# Side-chain swaps in a minibinder against a RiboL-PSP-HEPN protein

The target, a Rhodobacterales RiboL-PSP-HEPN domain-containing protein (possibly just one domain): MFSVTIVATYESIIKETLIEYAGRFHSKYQSHVEGDFSKMNARISLDNLKAYSIQFGLAPWRDADAPRNATTFHKVLHLDRPIIERRFRKDLAASYGNLFRWRNDYAHERTASTTFGEVYESHRVGQYVIRAFVKAFEQG

The starting 77-residue binder: MSSSLEKRLYEAIIKFAEKNGLSETEAGPLFHFVRILAEEDMTVDELVKQVAEFLKNTSKVEFLERLLKLLKEVAKQ

In silico complex, binder last:
């Protein structure tokens, strides 16, 4: 249950970030993005977040300039990751991924496969994936 | 609109963005928006109007007239 609430909050933040970003440019663009999320749950794995960054143009659109043009989620996360992992002594990607595994376990079996304390600690670290995504789209 | 026209318009917008110094954060959303528009059953005049509205919210408003002229010329080919 606790992991379900955390993941749902993360999904809402990602969705709102993308909708708001599109709306900075054009109301029809914003409406299209809203429509995409009205019919399906947002998927927010690390791979999904990278794909959104590419889809919404926060990735190099010229191969030769890829490293110079990285104002994407990837660059922000790369800068933040060592700081967060040192502070919490936990793997950032694993902490983020565990929340989805535990959410999926609960949804399938209606029972917790981990403790409240472990979920809370993984959220303390994993939230920084979400923060990096929001920061990347705010800088654009 | 036809896939051939869509491709030519898309390529023209890319080249225009590169030539006129649109930032990657401005050019990226423009590409995404044009791709969305290209999937709709939209006339060239409607496409041009939508792109014009998009560009009013970018730092490159002064290039708007040149881009619109270019898109209309590509569409006539």
């Amino acid at each position: 249950m606790f992991s379900v609430t955390i993941v749902a909050t993360y999904e809402s933040i990602i969705k709102e970030t993308l909708i708001e970003y599109a709306g900075r440019f054009h109301s029809k663009y914003q409406s299209h993005v809203e429509g995409d999320f009205s019919k399906m749950n947002a998927r927010i794995s690390l791979d999904n977040l990278k794909a959104y960054s590419i889809q919404f143009g926060l990735a190099p659109w010229r191969d030769a300039d890829a490293p110079r043009n990285a104002t994407t989620f990837h660059k922000v996360l790369h800068l933040d990751r060592p700081i967060i992992e040192r502070r919490f002594r936990k793997d950032l990607a694993a902490s983020y991924g565990n929340l989805f595994r535990w959410r999926n376990d609960y949804a399938h079996e209606r029972t917790a496969s981990t403790t409240f304390g472990e979920v809370y600690e993984s959220h303390r670290v994993g939230q920084y994936v979400i923060r990096a995504f929001v920061k990347a789209f705010e800088q654009g | 609109m036809s896939s051939s026209l869509e491709k030519r318009l898309y390529e023209a917008i890319i080249k225009f963005a590169e030539k006129n110094g649109l930032s990657e954060t401005e050019a990226g959303p423009l590409f995404h928006f044009v791709r969305i528009l290209a999937e709709e059953d939209m006339t060239v005049d409607e496409l041009v109007k939508q792109v014009a509205e998009f560009l009013k919210n970018t730092s490159k408003v002064e290039f708007l007239e040149r881009l619109l002229k270019l898109l209309k010329e590509v569409a006539k080919q």

The site includes a helical target surface around Phe25, Lys28 and Tyr29, plus a loop carrying Trp61 and Arg62. Every structure here is modeled and every binding verdict is a prediction, with nothing measured. Each mutant is compared with the parent sequence, meaning the best design so far.

## A17L

Binder Ala17, in helix 1, rests against target Trp61. With A17L in place, the binder is predicted to match the parent sequence, which stays. Leucine makes no steady target contact, so the extra bulk apparently buys nothing.

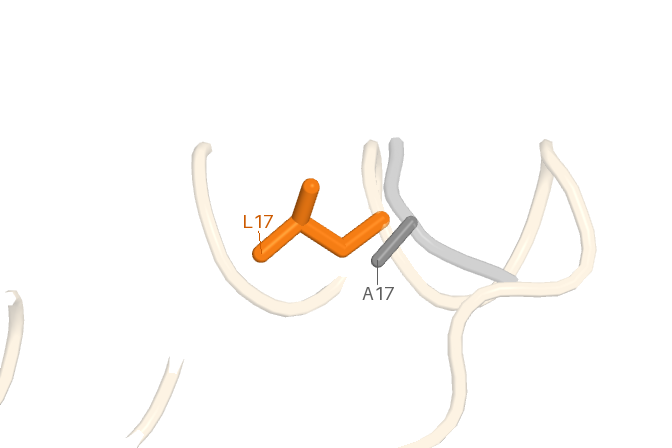
A17L, with the old binder overlaid on the new pose: old side chain gray, new orange, and target residues blue, though none is close enough to draw here. Only one of the repeated predictions is pictured each time, with dashes for its possible hydrogen bonds; the text goes by what most predictions agree on, which may be fewer bonds.

## G28Q + F31Y

In binder helix 2, Gly28 grazes target Phe56 and Gly57, while Phe31 packs against Trp61. The prediction is a regression, so the parent sequence stays. The mutant has no reliable pose. Either added bulk at 28 or a hydroxyl at 31 could crowd the interface.

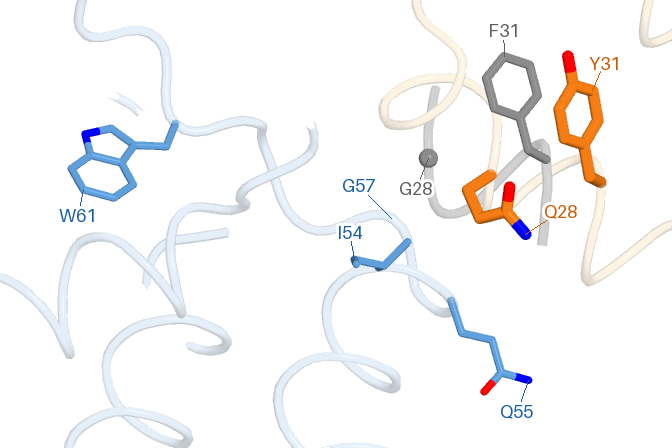
G28Q + F31Y with target Ile54, Gln55, Gly57 and Trp61.

## H32K + F33I

Binder His32 hydrogen-bonds to target Tyr29 and the Gln55 backbone and touches Phe56. Its neighbor Phe33 lies against target His26, Lys28 and Tyr29. These swaps seem to hurt predicted binding and are dropped. The placement becomes uncertain, plausibly because two well-fitted rings disappear together.

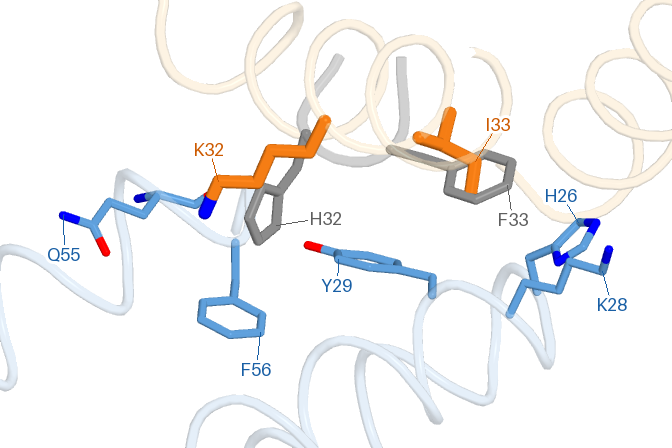
H32K + F33I with target His26, Lys28, Tyr29, Gln55 and Phe56.

## E18K + E24I

Binder Glu18 touches target Arg62, and Glu24, in helix 2, touches Trp61. This mutant is predicted to match the parent sequence and is not kept. Lys18 has no steady partner, while Ile24 packs against target Pro60 and Trp61. Either both swaps matter little or they cancel.

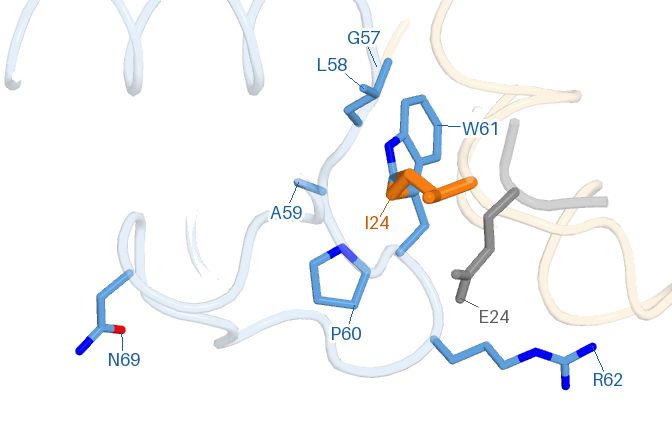
E24I with target Pro60, Trp61 and Arg62.

## E18A + F54I

Binder Glu18 again starts beside target Arg62, while Phe54, in helix 3, contacts target Phe25, His26 and Tyr29. The result is a predicted regression, and the parent sequence stands. No convincing pose emerges. Losing Phe54's broad aromatic face is my suspect, though neither swap is isolated.

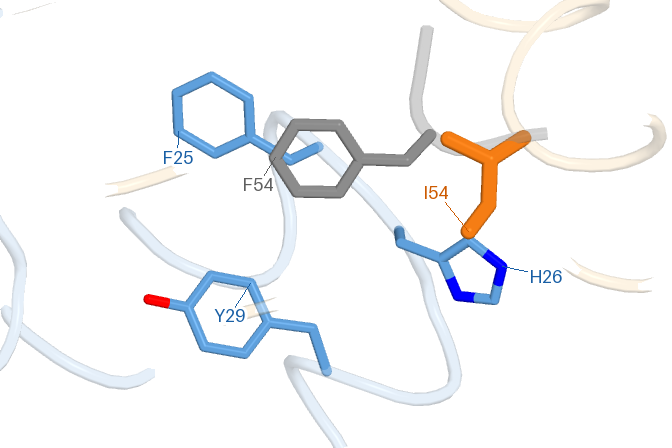
F54I overlaid on the earlier design's pose, with target Phe25, His26 and Tyr29.

## E24D + P29A

Binder Glu24 leans on target Trp61, and Pro29 on Tyr21 and Phe25. The pair seems to help predicted binding and becomes the parent sequence.

Asp24 makes a backbone hydrogen bond with Trp61 and a salt bridge with Arg62. Ala29 keeps proline's contacts, and binder Thr25 now reaches target Tyr21. The shorter acid may position its charge better, and alanine may suit the helix, but the credit cannot be divided.

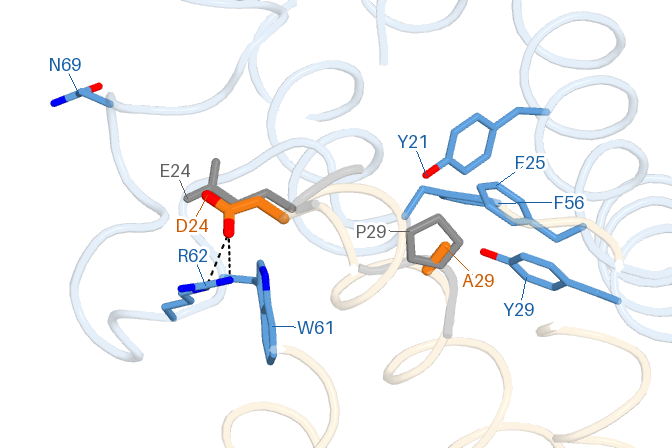
E24D + P29A with target Tyr21, Phe25, Trp61 and Arg62.

## T25H + V61G

Binder Thr25 touches target Tyr21 and Gly140, while Val61, in helix 4, has no steady contact. With both swaps, the binder is predicted to outperform the parent sequence, and both carry forward.

His25 packs against target Leu58 and Gly140 and hydrogen-bonds to Thr72, although binder Ala29 loses Tyr21. The ring's longer reach may explain the gain. Gly61 stays off the interface but could act indirectly.

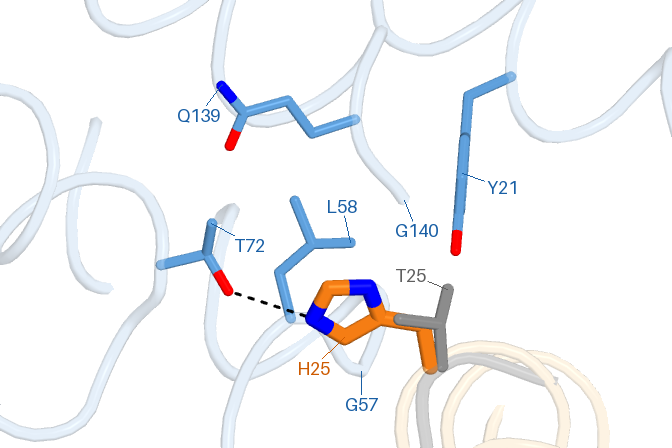
T25H with target Tyr21, Leu58, Thr72 and Gly140.

## E26K + L37T

In binder helix 2, Glu26 brushes target Phe25 and Leu37 lies against Lys28. The prediction is a large regression, so neither swap stays. The model cannot place this mutant confidently. Threonine offers less nonpolar surface for Lys28's carbon chain and is a poorer helix former, though the charge reversal could also matter.

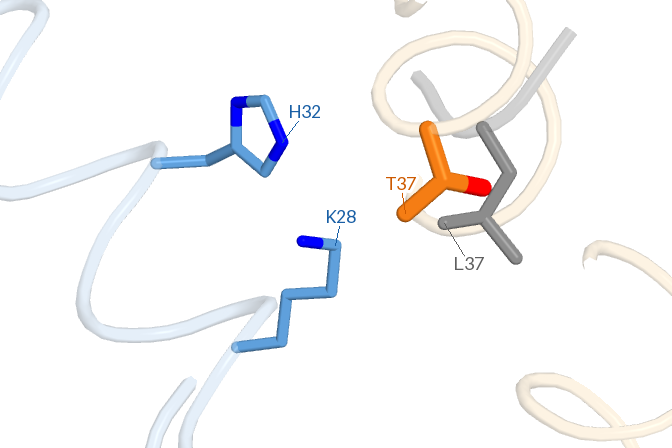
L37T with target Lys28 and His32.

## E18D

Binder Glu18 now only skims target Trp61 and Arg62. Shortening it seems not to matter for predicted binding, so glutamate stays. Asp18 forms a salt bridge with Arg62, and binder Asp24 gains packing there. Perhaps a further charge pair adds little at this spot.

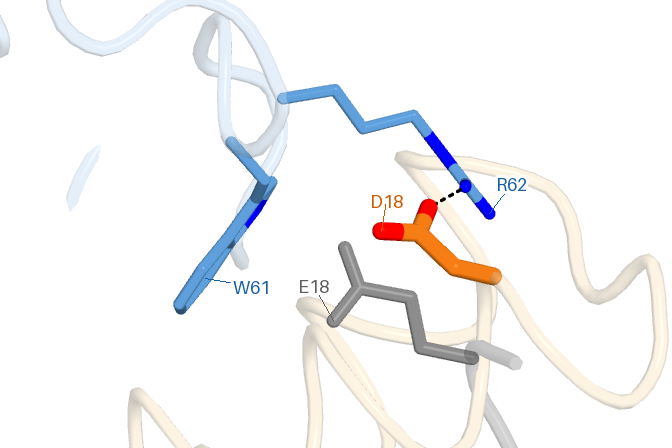
E18D with target Trp61 and Arg62.

## N57L

Binder Asn57, in helix 3, packs against target Phe25 and hydrogen-bonds to its backbone. With N57L, the binder is predicted to fall far below the parent sequence, and the swap is rejected. Leu57 makes no steady contact, and binder Thr58 loses Phe25 too. Leucine is similar in size but lacks the amide, suggesting that the hydrogen bond anchors this region.

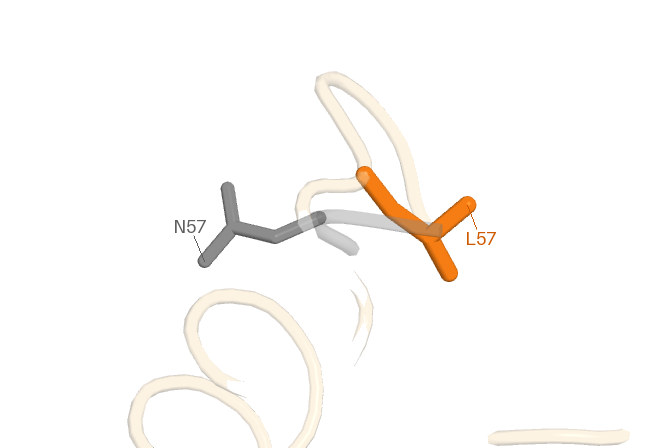
N57L with the old binder overlaid on the new pose and no target residue near enough to draw.

## Y10R

Binder Tyr10, in helix 1, has no lasting target contact. The swap is a predicted improvement and joins the parent sequence.

Arg10 hydrogen-bonds to the target's Trp61 backbone and packs against Trp61, Arg62 and Ala64. Binder Ile14 gains packing and Glu18 a salt bridge with Arg62, while binder Arg35 bonds to the target's Gln55 backbone. A flexible hydrogen-bond donor probably helps seat helix 1 against the loop.

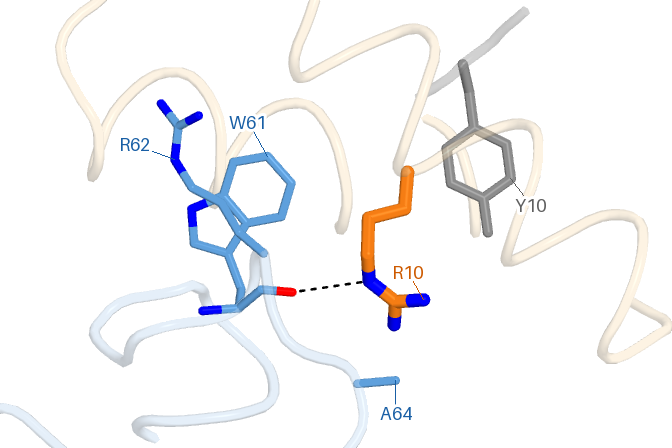
Y10R with the old binder overlaid on the new pose, and target Trp61, Arg62 and Ala64.

## A29S + T58V

Binder Ala29 and the loop residue Thr58 both touch target Phe25. This pair seems to hurt predicted binding badly and is discarded.

Both new residues still touch Phe25, and Ser29 adds hydrogen bonds to target Tyr21 and the Phe56 backbone, while binder Arg35 loses its bond to Gln55. These contacts don't explain so large a drop. Burying serine's hydroxyl or removing threonine's might be costly.

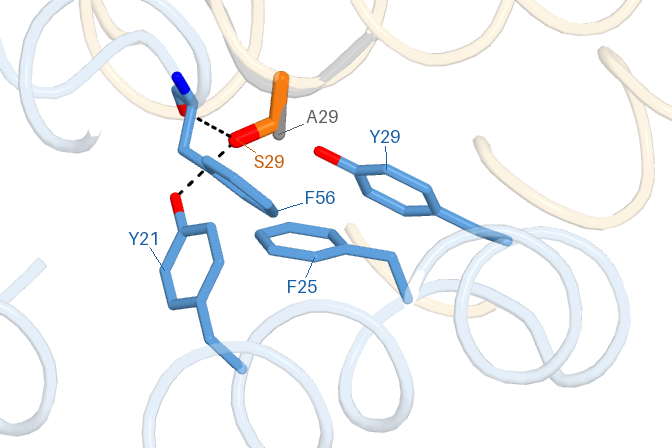
A29S with target Tyr21, Phe25, Tyr29 and Phe56.

## K56Q + K60H

Binder Lys56, in helix 3, and Lys60, in the following loop, lack steady target contacts. With these swaps, the binder is predicted to underperform the parent sequence by a wide margin, so the lysines stay. Neither replacement engages the target, and binder Glu53 loses packing against target His26. That hardly accounts for the outcome.

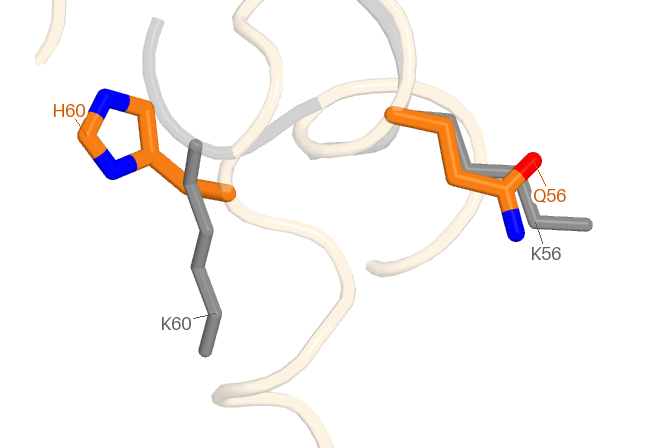
K56Q + K60H, with no target residue close enough to draw.

## I14L + A29K

Binder Ile14 packs against target Trp61 and Arg62, and Ala29 against Phe25. The prediction is a large regression, leaving the parent sequence unchanged. There is no trustworthy pose. A long, charged lysine may fit poorly among the target's aromatics, but leucine's different branching could also contribute.

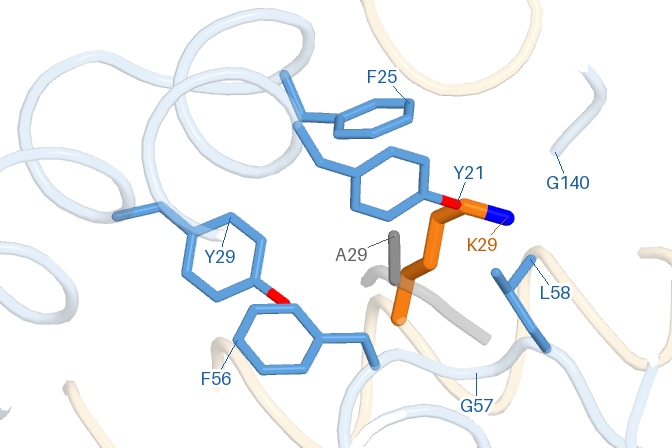
A29K with target Tyr21, Phe25, Tyr29 and Phe56.

## E18A + N57E

Binder Glu18 now salt-bridges target Arg62, and Asn57 holds the Phe25 backbone. The swaps seem to hurt predicted binding severely and are not kept.

Neither new residue makes steady contact. Binder Phe33 and Glu40 pick up target His32, while Phe33 and Gln50 lose target His26, and His25 loses its bond to Gly140. Like leucine, glutamate lacks asparagine's side-chain donor, a plausible cause, though the lost salt bridge may contribute.

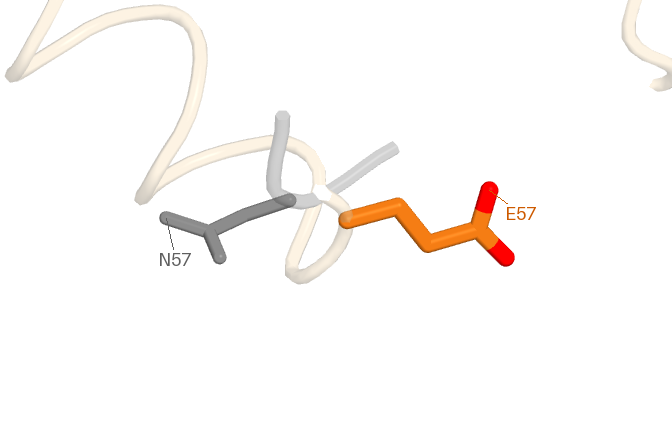
N57E with the old binder overlaid on the new pose and no target residue within drawing range.

## R10Q + Q50Y

Binder Arg10 bonds to the target's Trp61 backbone, and Gln50, in helix 3, bonds to target His26. This mutant is predicted to outperform the parent sequence and replaces it.

Gln10 packs against Trp61 and Arg62 and bonds to the Arg62 backbone, while Tyr50 packs against His26 and Lys28. Binder Arg35 loses its Gln55 bond, and Glu53 and Phe54 lose packing with His26. Either tyrosine's broad ring or a neutral donor beside positive Arg62 could outweigh those losses.

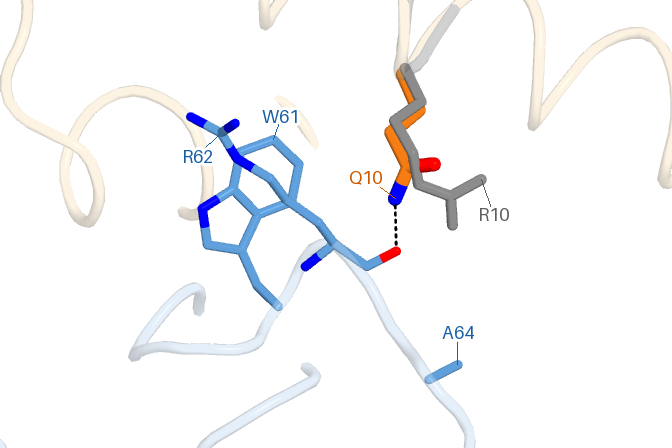
R10Q with target Trp61, Arg62 and Ala64.

## What this target wants

The best design carries Y10Q + E24D + T25H + P29A + Q50Y + V61G. It has a confidently modeled interface and is predicted to bind far better than the start.

Its sequence: MSSSLEKRLQEAIIKFAEKNGLSDHEAGALFHFVRILAEEDMTVDELVKYVAEFLKNTSKGEFLERLLKLLKEVAKQ

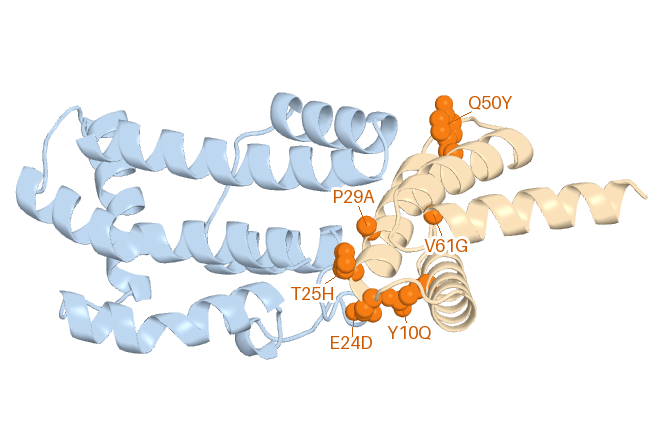
The final complex, with the target pale blue, the binder pale orange and the side chains changed from the start as orange spheres.

At the target's Trp61–Arg62 loop, the predictions favor a flexible hydrogen-bond donor at binder position 10, aspartate at 24, and nonpolar packing from Ile14 and Phe31. Beside target Gly140, they favor histidine at 25.

On the target's helical surface, they favor small, nonpolar Ala29, rings at binder positions 32, 33, 50 and 54, and Leu37 against target Lys28, which binder Glu40 also salt-bridges. Much of this rests on paired swaps. The clearest single case is keeping Asn57's amide for the Phe25 backbone.

The predictions argue against removing those rings or putting polar or bulky residues at 29. They also caution against treating Lys56 and Lys60 as expendable just because they lack steady target contacts.